# A helical minibinder on the surface of an ankyrin repeat protein

## The target surface

The binder covers a long, mostly helical surface that runs across successive repeats of a eukaryotic ankyrin repeat protein. Acidic and basic side chains lie close together here, interspersed with small nonpolar residues and an exposed tyrosine. All structures and binding effects described below are inferred by computation, not observed.

Target sequence: MDVLHYAHENGCPWNENTCEQAAINGHMDVLRYAHENGCPWNENTCEEAARNGHMDVLRYAHENGCPWDKETCRVAAAGGYMDVLRYAHENGCPWDKETCREAAASGHMDVLRYAHENGCPWDKETCRVAAAGGYMDVLRYAHEKGCPWDKSTYYAAARNGQGSCLEYAEENGCLEIEVSGKE

Starting binder, 92 residues: MSEEELRALIAEIISKRLDILVPISKRMRKEHDEYFERNFGDDDDDDDDDDDDDETEEERYQRKEARAARQYDAIRQLEALIHMLKKLRASL

The predicted pose of the binder on its target:
Amino acid sequence: MDVLHYAHENGCPWNENTCEQAAINGHMDVLRYAHENGCPWNENTCEEAARNGHMDVLRYAHENGCPWDKETCRVAAAGGYMDVLRYAHENGCPWDKETCREAAASGHMDVLRYAHENGCPWDKETCRVAAAGGYMDVLRYAHEKGCPWDKSTYYAAARNGQGSCLEYAEENGCLEIEVSGKE
Amino acid sequence: MSEEELRALIAEIISKRLDILVPISKRMRKEHDEYFERNFGDDDDDDDDDDDDDETEEERYQRKEARAARQYDAIRQLEALIHMLKKLRASL
């Protein structure tokens, strides 16, 4: 606080990086002071608050008009910050298939379940990255709930030595070639 | 050079590196998404000019999966570096 306050009072300009740095560090008092005194911010402030799990910073920034985009949900999911992701989604932060992908790649089962139950899309890469990471609970959940997969899931498990995911994919038809639906 | 001046110089160097690395990271994610969709999406149209005429279908599939994995791993590594640099700058 004192250094930022002193620098600002002595004509040092501040910019979007100032608010971003406060968000990275979770320095709620610094962020509030900077914003109240006209420091600009952009989507990176919300994104960094989410990436670092700083729920109070994210809430303050959003409530005071800091913009956000799909990166905020993605990095919250990657970090496993369930409270952050829920808050962002409930308050209109967009998401896409990268949110499910990052939850799966990092093994965050509760985050993936929340995102899918609330309409976050997923694709074959969600299964692939879960298998690559060896996150058997995530892979099983995604497959049981209809996430598509193909041989890339099997090869990702194999390449990374993920025996449980490899066996699951093999036992559940990941390598089978479907014949025309005439039958 | 004072300690304060040294910290300011280091922060400036980090900022210039981030100005280069962040756009690269965003481009890599876009390119990976396009590559994955082209090669593993529901659309089977495979116009990749890198295909080897002697490859079996299985060998081609494995090569494309390995490339997608390297792309994704590289993106995660670059994002980790960017995050570390941002935290370092924020600590100065």

The binder meets this surface with two helices. The first presents R29, H32, D33, F36 and F40 to a region that includes target R74, R101, E102, K124 and E125. The second extends from target K151 and Y155, past A105 and V129, to E20 and Q21. Each variant is made from the running best, initially the starting design, and is compared with it.

## The charged centre and its flanks

For the R29D and A90Q variant, predicted binding affinity declines sharply. Binder R29 originally forms a salt bridge with target E102 and rests against R74, while binder A90 lies on target Q21. The variant cannot be placed reliably, so its contacts are unknown. Aspartate would face E102 with a like charge, a plausible cost, although the bulkier glutamine may also contribute.

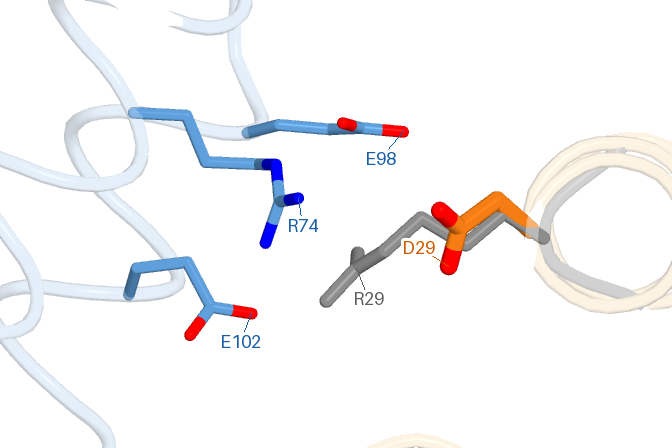
R29D is overlaid on the earlier design's pose near target R74, E98 and E102, with the old side chain gray, the new one orange and target residues blue. In every panel, a dashed line is a polar contact in that particular model; the text goes by what most predictions agree on, which may be fewer bonds.

Introducing R29K and Q62R into the binder greatly decreases its predicted affinity. Binder Q62 originally lies against target Y155, but no dependable bound arrangement emerges for the variant. Lysine preserves the charge at position 29, so if that edit is responsible, arginine's reach or its flat guanidinium group may matter. The added charge at position 62 remains an alternative explanation.

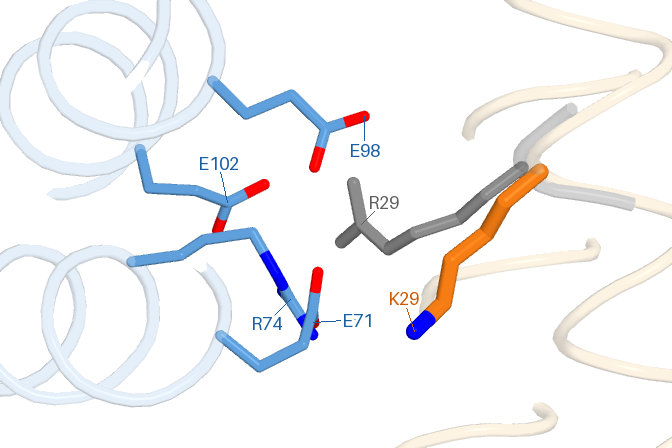
R29K is overlaid on the earlier design's pose beside target E71, R74, E98 and E102.

The computed change in binding for R29A and Y61W is a large decrease. Alanine cannot make the salt bridge of binder R29. Tryptophan enlarges a ring that sits against target K151, S152 and Y155, and it lacks the tyrosine hydroxyl, the likely source of a hydrogen bond to target D150. With the variant's placement uncertain, either change could account for the loss.

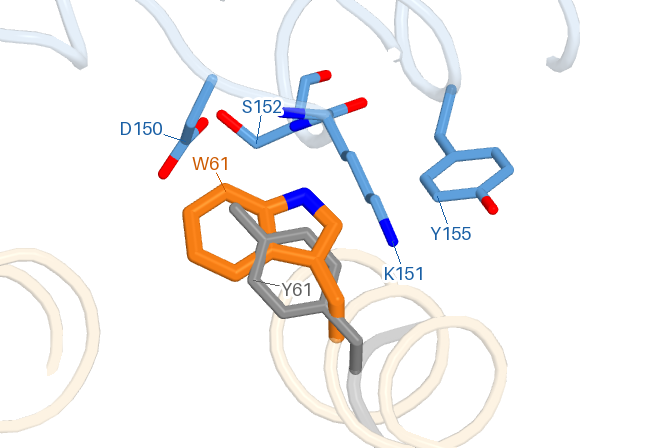
Y61W is overlaid on the earlier design's pose among target D150, K151, S152 and Y155.

For K86N and A90S, modelled binding to the target is much lower. Binder K86 forms salt bridges with target E20 and E48, which a short, neutral asparagine cannot reproduce, and serine adds polarity where binder A90 meets target Q21. The complex is no longer well defined, suggesting that this end of the second helix helps to position the binder.

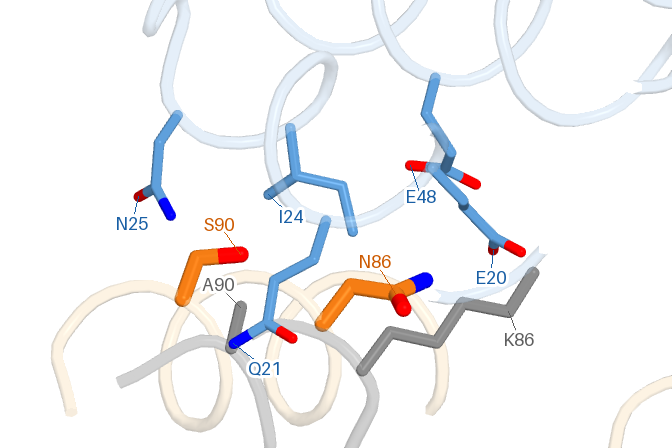
K86N and A90S are shown with target E20, Q21, I24, N25 and E48.

## The first helix and the region around target E125

Given H32Q and Q62M, the variant is expected to fall far short of the running best in binding the target. Binder H32 lies against target E125 and hydrogen bonds to it, whereas glutamine makes no persistent contact. Methionine retains the contact of position 62 with target Y155. Elsewhere, binder Y72 loses its packing against target R101, and binder R89 gains contact with target Q21. The contacts point toward the missing histidine as the cause, though the paired edits leave this unproven.

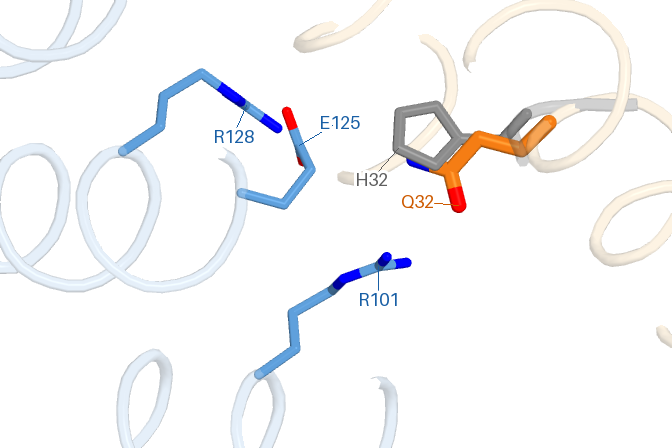
H32Q is shown beside target R101, E125 and R128.

Should F36E and K87A be made, recognition of the target is predicted to deteriorate severely. Binder F36 lies across target K124, E125 and R128, whose aliphatic stems can support an aromatic ring, while binder K87 only grazes target I24 and N52. No reliable pose is found for the variant. Replacing the ring with a negative charge beside E125 seems the likelier source of harm.

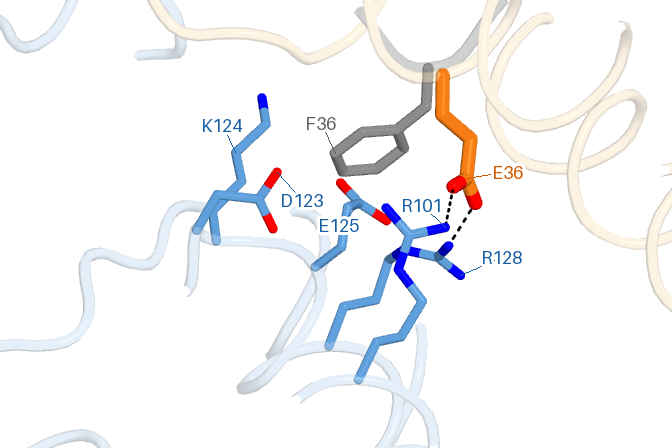
F36E is shown among target R101, D123, K124, E125 and R128.

For the R29Y and F40H variant, computed affinity declines steeply. Tyrosine removes the positive charge facing target E102. Histidine puts a smaller, more polar ring in place of binder F40, which touches target S152 and has a backbone hydrogen bond with K124. The new contacts cannot be established, and the effects of the edits cannot be separated.

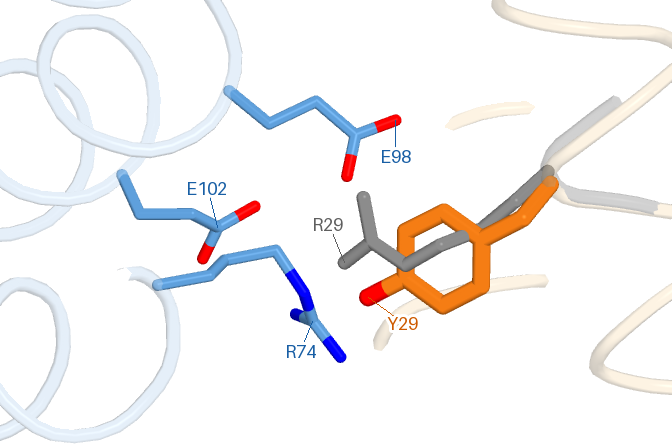
R29Y is overlaid on the earlier design's pose near target R74, E98 and E102.

Introducing F36N and Q62Y markedly decreases the binder's modelled affinity. Asparagine merely brushes target R101, E125 and R128, and nearby binder H32 loses its hold on E125. The new tyrosine meets target R159 as well as Y155, while binder Y61 gains contact with target V179 and binder H83 a hydrogen bond to target N52. These gains apparently cannot offset a loosened first helix. Since neutral and acidic replacements of F36 both accompany large losses, the missing ring offers a better common explanation than charge.

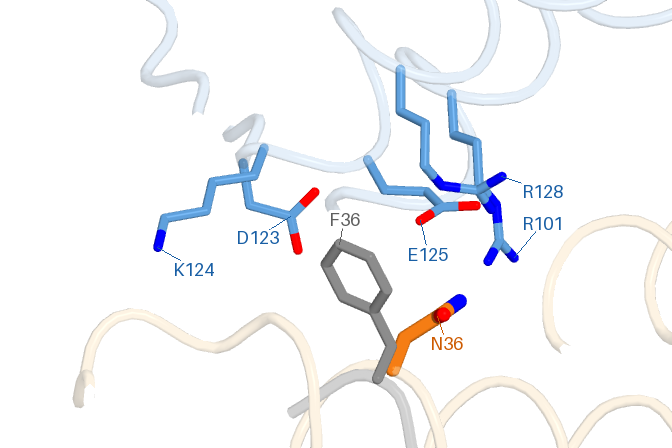
F36N is shown among target R101, D123, K124, E125 and R128.

## Acidic side chains of the binder

The predicted change in binding for A66G and E79A is a decrease. Binder E79 forms a salt bridge with target R74, and alanine puts no lasting contact in its place. Position 66 remains at the fringe of target R159, while binder E58 loses its packing against target Y155. The lost salt bridge is a reasonable explanation, although glycine may also make the helix less stable.

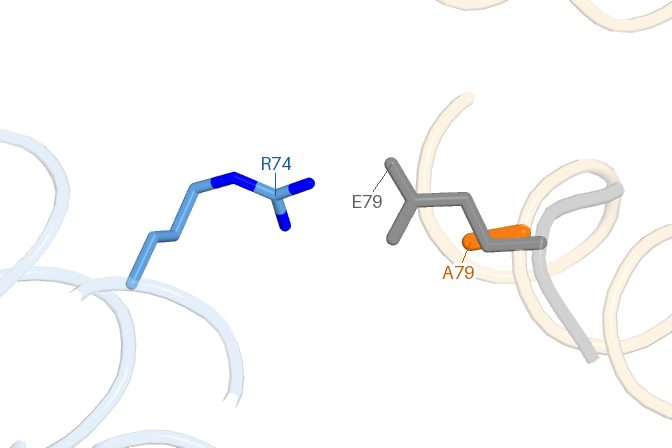
E79A is shown with target R74.

For D33N and E58D, predicted binding is higher. Binder D33 forms a salt bridge with target R101 but also lies near the like charges of E98 and E125. Neutral asparagine hydrogen bonds to both E98 and R101, as an amide can both donate and accept. Binder D58 keeps the salt bridge to target K151 and the hydrogen bond to Y155, but no longer rests against that ring.

Elsewhere, binder E65 gains packing against target R128, and binder A90 a backbone hydrogen bond with target N25. Binder Y61 gives up its hydrogen bond to target D150 and its contact with S152. Relief of repulsion at position 33 is a plausible reason for the gain, but neither edit is tested alone. Both are carried forward in the new running best.

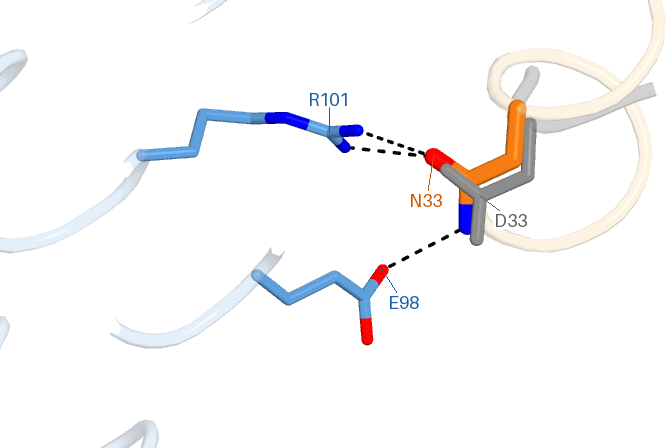
D33N is shown with target E98 and R101.

## The second helix and its surroundings

Given A69E and R89N, the variant is expected to bind far less well than the running best. Binder A69 has only glancing contact with target R128 and R159, as does binder R89 with target N17, E20 and Q21. Glutamate might seem suited to the neighbouring arginines, yet the variant has no well-defined position on the target. These light contacts do not explain so large a loss.

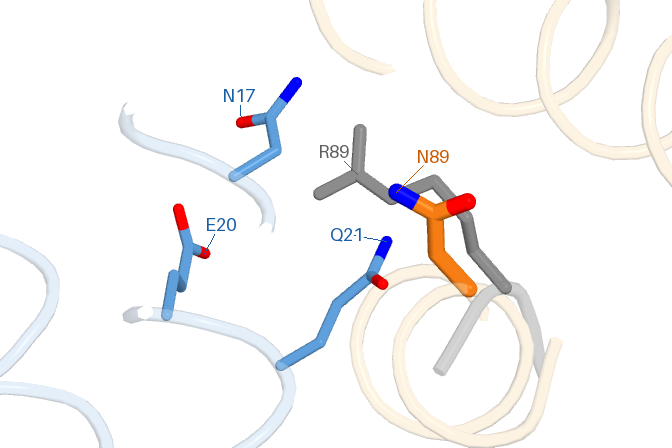
R89N is overlaid on the earlier design's pose near target N17, E20 and Q21.

Should R29L and F40Y be made, recognition is predicted to deteriorate greatly. In the running best, binder R29 forms salt bridges with target E98 and E102, which leucine cannot do, and tyrosine adds a hydroxyl to the ring beside target S152. Every variant that replaces R29 lacks a reliable pose, including this one. That pattern suggests a specific need for arginine, although each variant carries another edit.

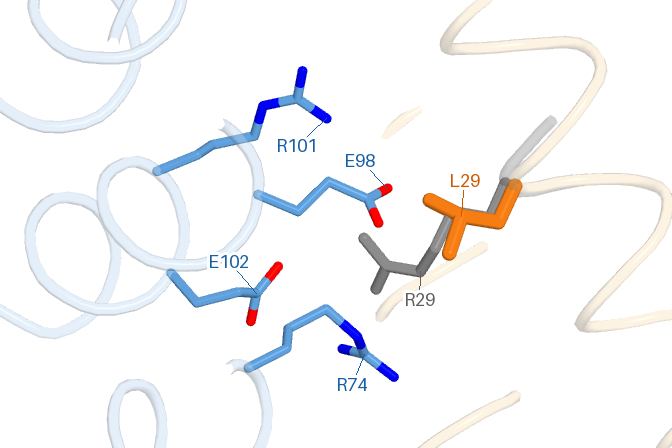
R29L is overlaid on the earlier design's pose beside target R74, E98, R101 and E102.

For the A66L and Y72E variant, modelled affinity falls sharply. Binder Y72 covers target R101, A105 and V129 and hydrogen bonds to E102. Glutamate would leave this partly nonpolar patch poorly covered and bring a like charge toward E102. Leucine also adds bulk near target R159, and without a dependable structure neither explanation can be confirmed.

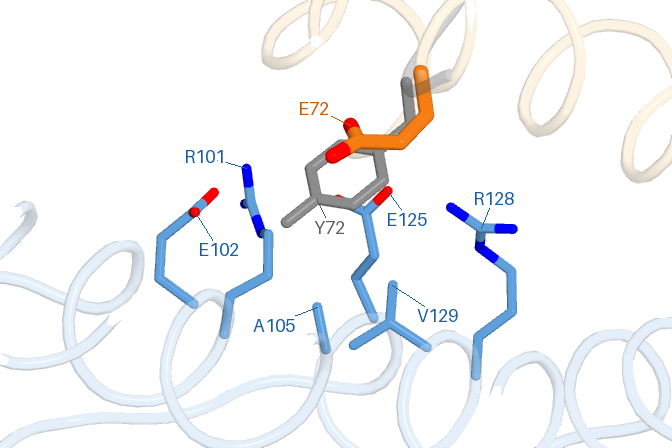
Y72E is overlaid on the earlier design's pose among target R101, E102, A105, E125, R128 and V129.

Introducing F40Y and K86R strongly decreases computed affinity. Binder Y40 keeps neither the phenylalanine's contact with target S152 nor its backbone hydrogen bond with target K124. Binder R86 retains the salt bridges to target E20 and E48 but approaches the positive R51. Binder D42 also loses a salt bridge to target K124, and the contacts gained earlier by binder E65 and A90 disappear. A new salt bridge from binder R89 to target E20 evidently does not compensate, and either edit could underlie the decline.

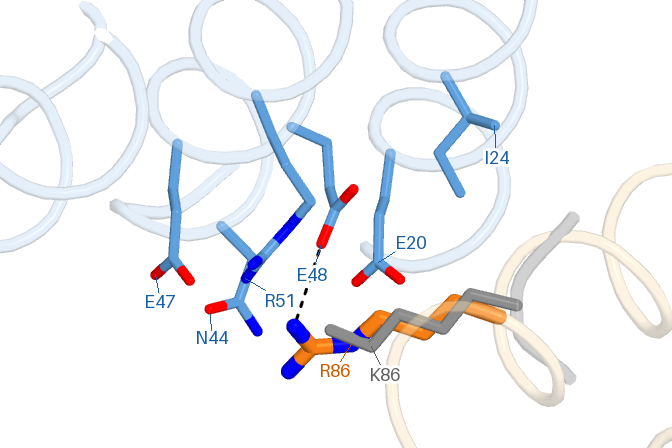
K86R is shown with target E20, I24, N44, E47, E48 and R51.

The modelled change in binding for E65S and K87R is a decrease. Binder E65 forms salt bridges with target R128 and R159 and fits against R128, S152, Y155 and A156, whereas serine makes only a hydrogen bond to R159. Position 87 stays marginal to target I24 and N52. Binder F40 loses contact with target S152, and binder D42 its salt bridge to target K124. The loss of glutamate's length and charge is the more likely cause.

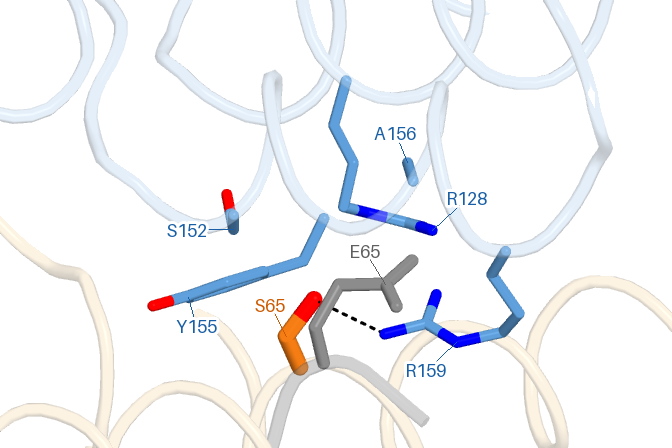
E65S is shown among target R128, S152, Y155, A156 and R159.

For A69G and Y72F, computed binding is higher. Phenylalanine preserves the ring's contacts with target R101, A105 and V129 while giving up the hydrogen bond to E102. Glycine, like alanine before it, only skims target R128 and R159. Taken with the Y72E variant, this suggests that the ring matters and the hydroxyl is dispensable. The contacts do not explain the improvement itself or show which edit supplies it. Both edits join the running best.

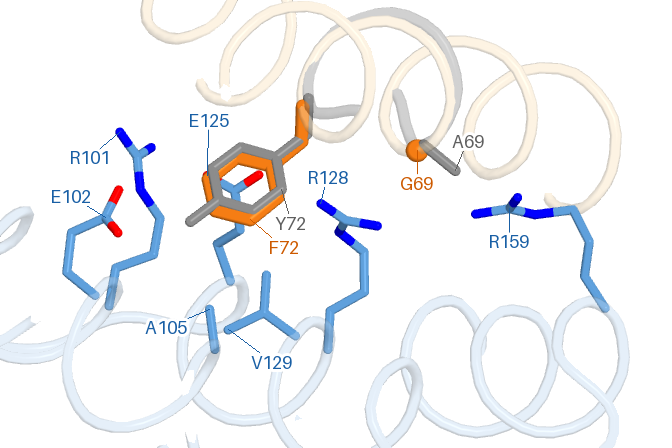
Y72F and A69G are shown with target R101, E102, A105, E125, R128, V129 and R159.

Given I14L and D54N, the variant is expected to roughly equal the running best in binding the target. Binder position 14 lies in the first helix and position 54 in a loop, and neither engages the target consistently before or after the edits. This fits the lack of a clear effect, and the edits are not retained.

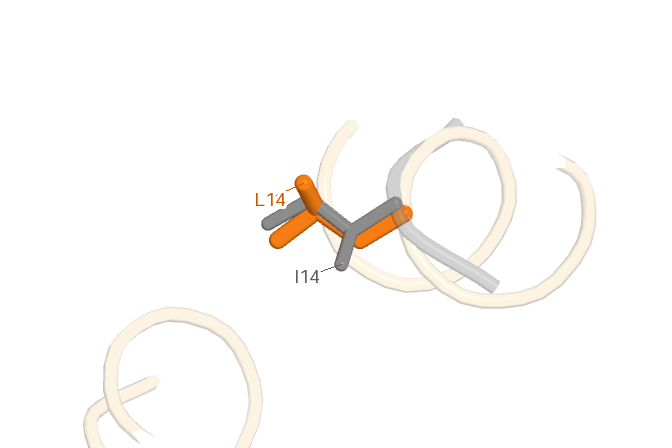
I14L is shown in the binder, with no target residue close enough to be drawn.

## The interface as a whole

The best design overall carries D33N, E58D, A69G and Y72F. It is predicted to bind far better than the starting design, and its interface is modelled with confidence.

Final binder: MSEEELRALIAEIISKRLDILVPISKRMRKEHNEYFERNFGDDDDDDDDDDDDDETEDERYQRKEARAGRQFDAIRQLEALIHMLKKLRASL

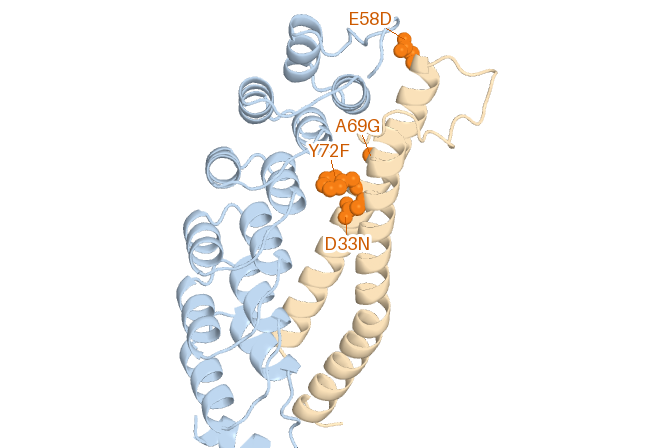
The whole final complex is shown with the target in pale blue, the binder in pale orange and the side chains that differ from the start as orange spheres.

On the binder's first helix, the predictions favor arginine at position 29, which in the final model pairs with target E71 and E98 and lies against R74. They also favor histidine at 32 against target E125, a neutral amide at 33 between target E98 and R101, and phenylalanines at 36 and 40 along target K124, E125 and S152.

On the second helix, they favor aspartate at 58 opposite target K151, with binder Y61 and Q62 against target Y155. Glutamate suits position 65, facing target R128 and R159, and position 79, facing target R74. Phenylalanine at 72, accompanied by glycine at 69, covers target R101, A105 and V129, while lysine at 86 pairs with target E20 and E48.

The predictions disfavor replacing binder R29, H32 or K86, exchanging the rings at 36 and 72 for polar side chains, making the ring at 40 more polar, and removing the acids at 65 and 79. Because all edits come in pairs, each preference remains an inference. Together they favor a binder that lays aromatic rings on the target's nonpolar patches and side-chain stems, complements its clusters of like charge, and avoids an acid at position 33, where positive and negative target residues meet.